Side-chain changes in a minibinder against an ArsR-type helix-turn-helix protein

An isoleucine on a β-strand stood out in an otherwise largely polar site, next to a helix lined with serines, glutamines and arginines. This surface belonged to the target, an HTH arsR-type domain-containing protein from Hyphomicrobiales, and an 84-residue minibinder faced it mainly with its third and fourth helices.

Target sequence: MQKGPLCRHADDAAAFLTAFANSKRIQIMCELLSGELAVGTIAVKVGLSQSALSQHLARLRSLGLVRTRRDKQTIYYSCNSENVRTLFATLDLMFVNPPAKVPLALAHST

Starting binder: SAFDRLARKVGRRIVRELERMARRVVRKAVREDLEEEEAHMMLGDVLEPFEDELGEYREEMYEEIFEELIREIERRLARKRRRQ

Every structure and outcome here reflects a computed view of the interface, and none was measured in a laboratory. Each round changed the best design so far, and all changes were to the binder.

Round 1. E37N replaced a glutamate in the binder's third helix that hydrogen-bonded to the backbone of the strand isoleucine, target I75. The variant was predicted to bind worse than the starting design and was set aside. It could not be placed on the target with confidence. Asparagine is shorter and uncharged, so it may have been a poorer partner for that backbone.

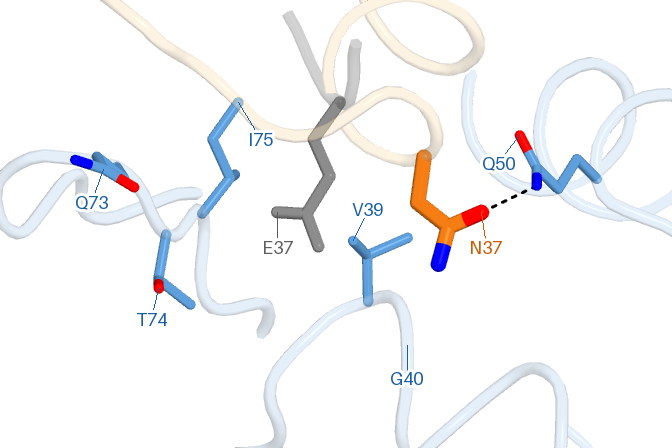
E37N beside target V39, Q50, Q73 and I75, with the old side chain in gray, the new one in orange and target residues in blue. Each close-up shows one of several predicted models, with close polar atoms joined by dashes; the text goes by what most predictions agree on, which may be fewer bonds.

Round 2. Y62H put a smaller ring in place of a fourth-helix tyrosine that lay against target Q55. Compared with the starting design, the variant was expected to bind about the same, and it was not kept. The histidine touched target S51 instead, while binder R58 met target Q55, perhaps making up for the lost contact.

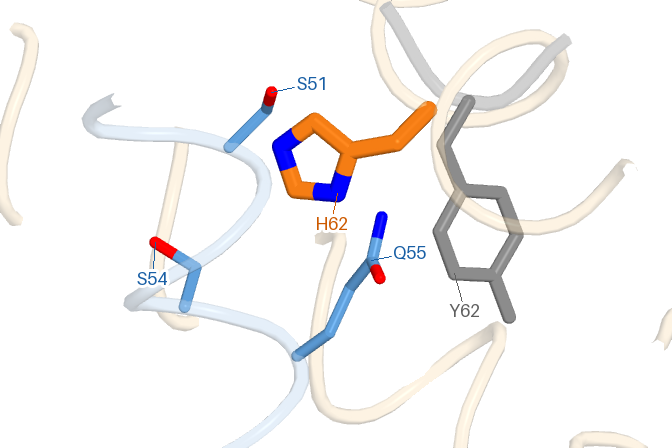
Y62H near target S51, S54 and Q55, with the old binder laid onto the new pose.

Round 3. M41H changed a third-helix methionine that rested on target R61 and I75 and had a backbone hydrogen bond with that arginine. The computed result was parity with the starting design, so methionine stayed. Histidine lost the hydrogen bond but still covered both target residues, which suggested that its ring was an adequate substitute.

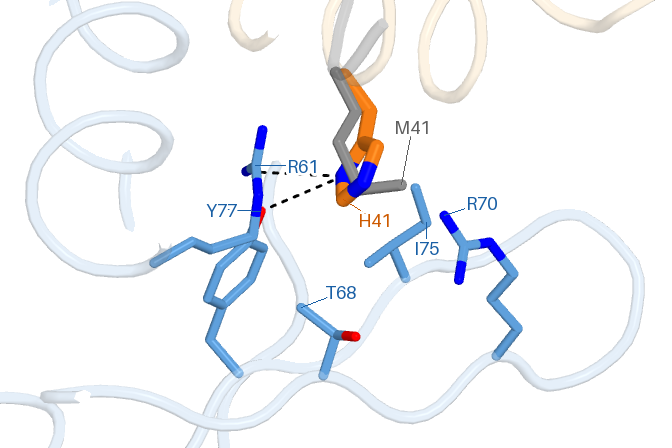
M41H with target R61, R70, I75 and Y77.

Round 4. H40Y+F66I altered a third-helix histidine that touched target Q50 and a fourth-helix phenylalanine that lay across target S51 and Q55. It seemed from the prediction that this variant bound more strongly, and it became the best design so far. The tyrosine spanned target Q50, S51 and S54, whereas the isoleucine retained only target S51. Elsewhere, binder D52 formed a salt bridge with target R59, binder E59 hydrogen-bonded to target H56, and binder E67 reached target S51. Broader coverage of the target helix may have helped, though neither change could be credited alone.

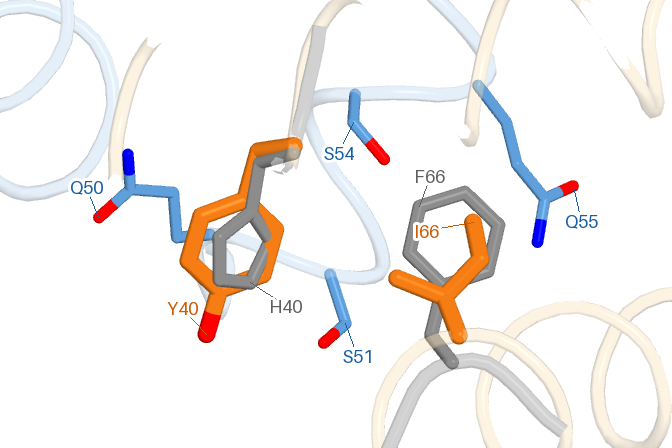
H40Y+F66I with target Q50, S51, S54 and Q55.

Round 5. E63Y+E67Q replaced two fourth-helix glutamates. The first hydrogen-bonded to target S49 and touched target S51 and A52, and the second also leaned on target S51. The variant was predicted to bind far worse and was dropped. No reliable placement emerged, so its contacts could not be read. A bulky ring may have fitted poorly among these small target residues, but the two changes were not separated.

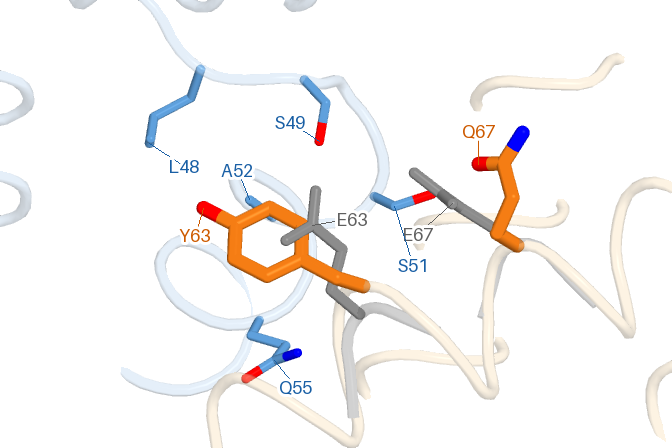
E63Y+E67Q laid onto the earlier design's pose, near target S49, S51 and A52.

Round 6. E35T+Y40S+G44L changed a loop glutamate touching target Q73, the tyrosine covering target Q50, S51 and S54, and a third-helix glycine that grazed target S54 and A58. Against the best design so far, modelled binding was far weaker, and the changes were discarded. The arrangement of the complex was uncertain. Serine would offer less surface than tyrosine, and leucine might crowd a spot where glycine let the helices approach closely.

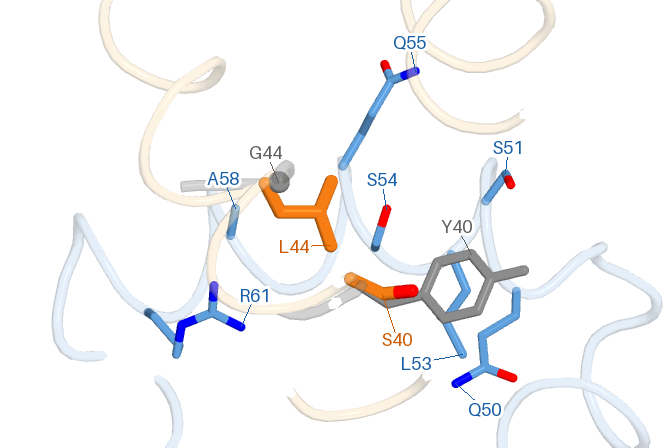
Y40S+G44L laid onto the earlier design's pose, near target Q50, S51, S54 and A58.

Round 7. Y62G removed the side chain that lay against target Q55. The computed result was a gain in binding, and the variant became the best design so far. Glycine hardly reached target Q55, but binder L47 and I66 now packed against it. The gain came although binder D52 lost its salt bridge with target R59 and binder R58 sat near the like-charged target R25. Removing the ring probably let neighbouring side chains settle around the glutamine, outweighing glycine's usual cost in a helix.

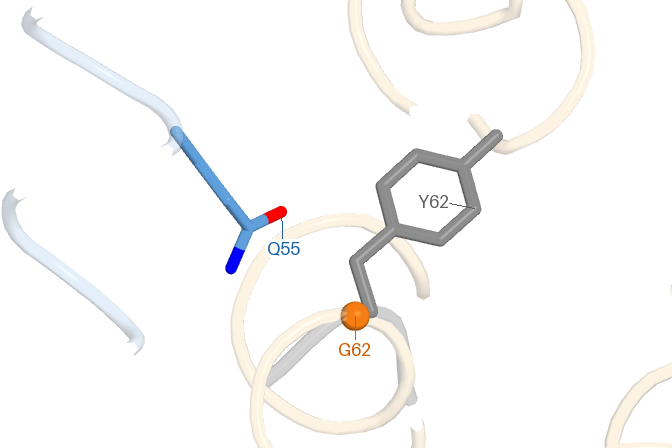
Y62G with target Q55.

Round 8. E48Y+I66N replaced a third-helix glutamate and the isoleucine touching target S51 and Q55. The glutamate had lain along target A58, R59 and S62, with a salt bridge to the arginine and a hydrogen bond to the serine. In the prediction, the variant seemed to bind far less strongly, and it was not kept. Tyrosine preserved the glutamate's contacts except the salt bridge, while asparagine hydrogen-bonded to target S51 but left target Q55. Binder E51 also lost a salt bridge with target R25. The lost charge pairs, the ring's bulk or a polar group at binder position 66 could each have contributed.

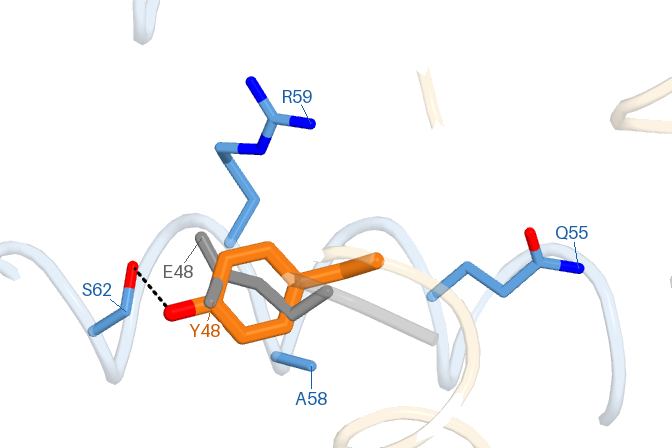
E48Y with target Q55, A58, R59 and S62.

Round 9. Y40L+G44S changed the tyrosine, now resting on target Q50 and S51, and the glycine that skimmed target S54, Q55 and A58. The variant was predicted to bind worse and was set aside. Leucine kept the tyrosine's contacts, and both new residues hydrogen-bonded with target S54, the leucine through backbone. However, binder L47 left target Q55, binder E51 parted from target R25, and binder E63 traded packing for a hydrogen bond at target S51. New hydrogen bonds must displace bonds to water, and these apparently did not repay the disturbance.

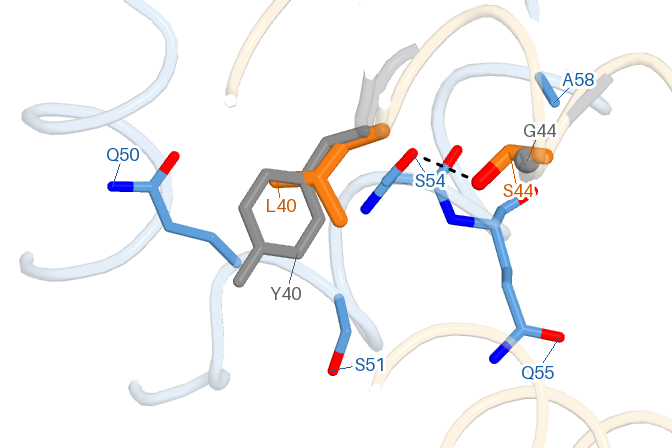
Y40L+G44S with target Q50, S51, S54, Q55 and A58.

Round 10. E35V+E48L+E63K replaced the glutamates that respectively touched target Q73, lay along target A58, R59 and S62, and engaged target S49 and S51. The variant and the best design so far were expected to bind about equally, so the latter stood. Valine reached target R70 as well as Q73, leucine only packed against target R59, and lysine kept target S51 without the hydrogen bond to target S49. Binder E51 again lost target R25. Either the missing polar contacts mattered little or the changes offset one another.

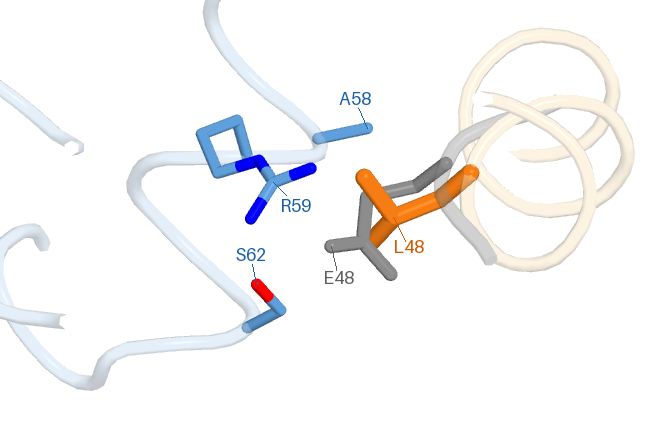
E48L with target A58, R59 and S62.

Round 11. G62L+E67Q altered two fourth-helix residues that only brushed target Q55 and S51, respectively. The computed result was a loss, and neither change was retained. Both new side chains packed against those partners, and binder Y40, D52 and E59 gained contacts with target S54, R59 and N22, respectively. Yet binder L47 came away from target Q55, and binder E51 from target R25. This partly reversed round 7, suggesting that bulk at binder position 62 imposed a less favorable fit, although E67Q may have shared the blame.

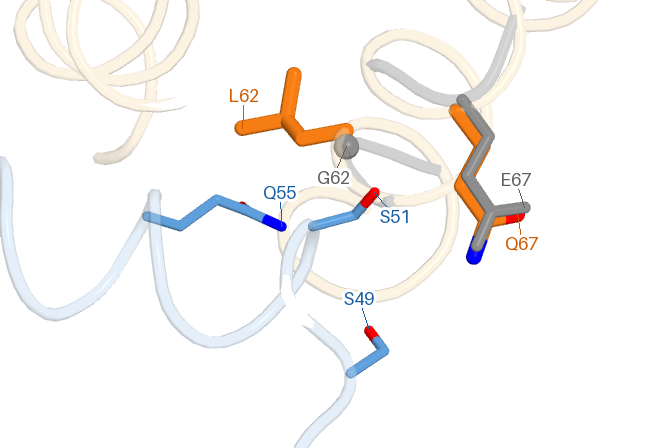
G62L+E67Q with target S49, S51 and Q55.

Round 12. E38Q+M41E neutralized a third-helix glutamate paired with target R70 and put a charge in place of the methionine on target R61 and I75. The modelled variant seemed to bind less strongly and was dropped. Glutamine made only glancing contact with target R70 and I75. The new glutamate kept methionine's contacts, adding a salt bridge to target R61 and a hydrogen bond to target Y77. The cost of burying a carboxylate beside an isoleucine, or of losing the original charge pair, may have outweighed these additions.

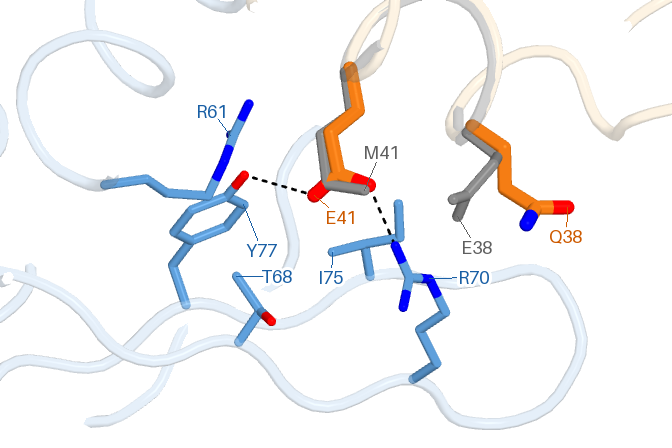
E38Q+M41E with target R61, R70, I75 and Y77.

Round 13. E38Y changed only the glutamate that formed the salt bridge with target R70. The variant was predicted to bind about equally, and glutamate stayed. Tyrosine gave up the bridge and lay against target I75, so nonpolar contact could apparently stand in for the charge pair.

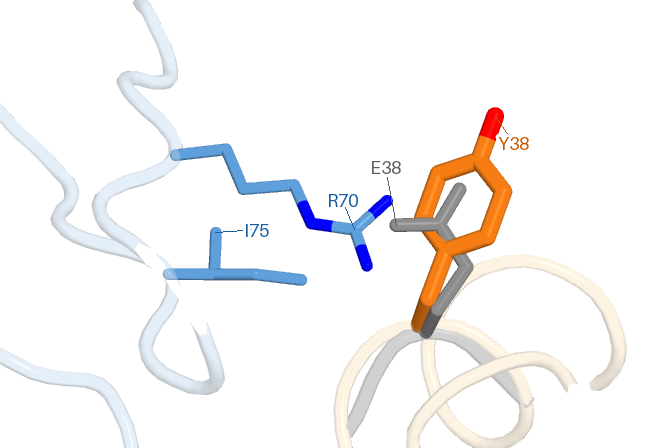
E38Y with target R70 and I75.

Round 14. Y40R+E51G+E63R replaced the tyrosine on target Q50 and S51, a third-helix glutamate bridging target R25 and R59, and the glutamate at target S49 and S51. Beside the best design so far, the variant had far weaker predicted binding and was discarded. It had no dependable position on the target. Removing acids and adding arginines plausibly caused repulsion from an arginine-rich surface, and glycine may also have loosened the helix.

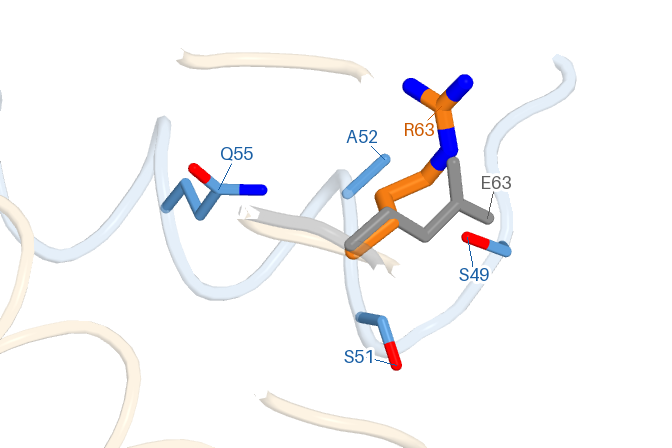
E63R laid onto the earlier design's pose, near target S49, S51, A52 and Q55.

Round 15. E37D+Y40H+E48L shortened the glutamate that touched target V39 and bonded to the backbone of target I75, restored histidine opposite target Q50 and S51, and replaced the glutamate along target A58, R59 and S62. The computed result was a gain, and all three changes were carried forward. Aspartate kept the old contacts and added a hydrogen bond to target Q50, while histidine added one to target S51. Leucine lay on target A58 and R59 without the former polar bonds. Binder E38 and E63 gained packing against target I75 and A52, respectively, though binder E51 lost target R25. The shorter acid may have allowed a closer fit, but no change was tested alone.

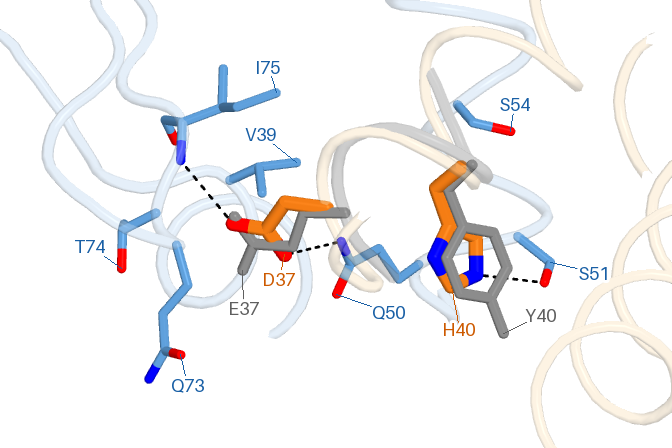
E37D+Y40H with target V39, Q50, S51 and I75.

Round 16. D45G+E51M+R58M removed the third-helix acids paired with target R61 and R59, along with a fourth-helix arginine that scarcely met target Q55. It seemed from the prediction that the variant bound far less strongly, and it was not kept. Glycine only grazed target A58 and R61, binder M51 turned to target Q55, and binder M58 stayed peripheral. Loss of the salt bridges was the likeliest cause, even though binder D52 took up target R59.

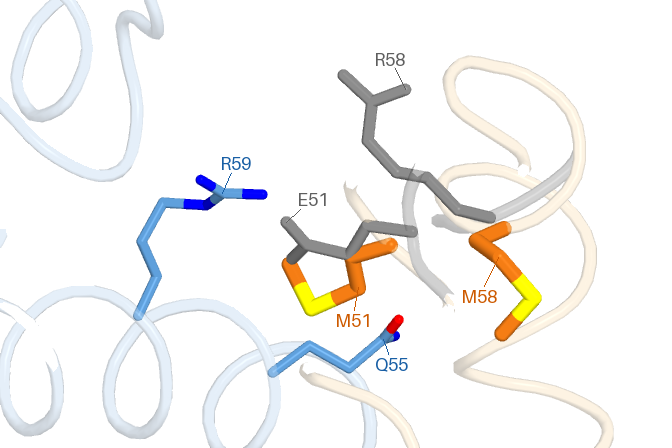
E51M+R58M with target Q55 and R59.

Round 17. D37N+I66L changed the aspartate hydrogen-bonded to target Q50 and the backbone of target I75, together with the isoleucine on target S51. The variant was predicted to bind far worse and was set aside. Asparagine still touched target V39 and I75 but exchanged its hydrogen bonds for one to the backbone of target Q73. Leucine reached target S51 and Q55, while binder E38 lost its packing against target I75, and binder E63 and E67 lost theirs against target S51. An amide replaces an accepting oxygen with a donor group, so together with round 1 this suggested a preference for a carboxylate, though I66L may also have mattered.

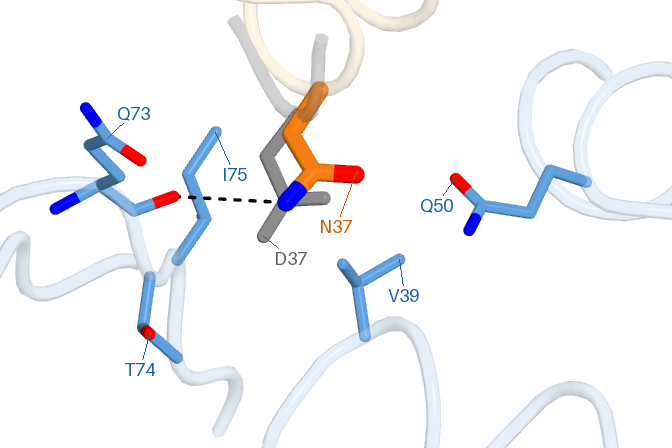
D37N with target V39, Q50, Q73, T74 and I75.

The best design overall came from round 15. It differed from the start by E37D+E48L+Y62G+F66I, was predicted to bind far better, and had a confidently modelled interface.

Final binder: SAFDRLARKVGRRIVRELERMARRVVRKAVREDLEEDEAHMMLGDVLLPFEDELGEYREEMGEEIIEELIREIERRLARKRRRQ

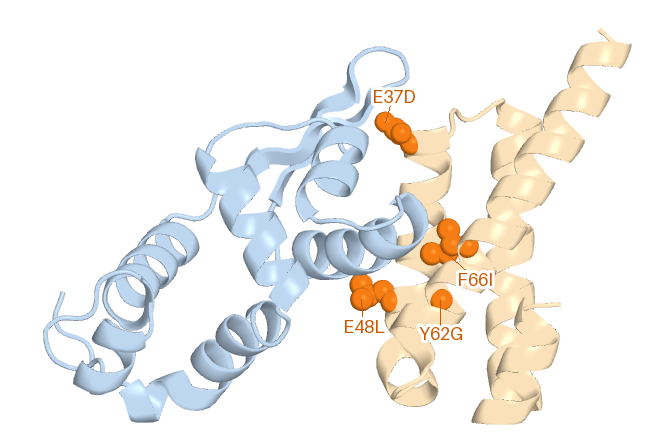
The whole final complex, with the target in pale blue, the binder in pale orange and side chains that differ from the start as orange spheres.

Against this target, the predictions favored a third helix that presented acids to both the strand and the arginines. The clearest preference was for a carboxylate at binder position 37, facing the backbone of target I75. Binder D45 and E51, paired with target R61 and R59, also appeared important, though they were only changed in combinations. Binder position 38 accepted glutamate or tyrosine, and position 41 accepted methionine or histidine over target I75.

Along the target helix, the predictions favored histidine or tyrosine at binder position 40, leucine or glutamate at 48, and isoleucine at 66, all on evidence from combined changes. Glycine at binder position 62 helped by itself, probably by making room around target Q55, and both variants that replaced binder G44 fared worse. The predictions argued against asparagine at binder position 37, added bulk at 44 or 62, and stripping the acids at 45 and 51. Extra hydrogen bonds or salt bridges did not by themselves ensure better predicted binding.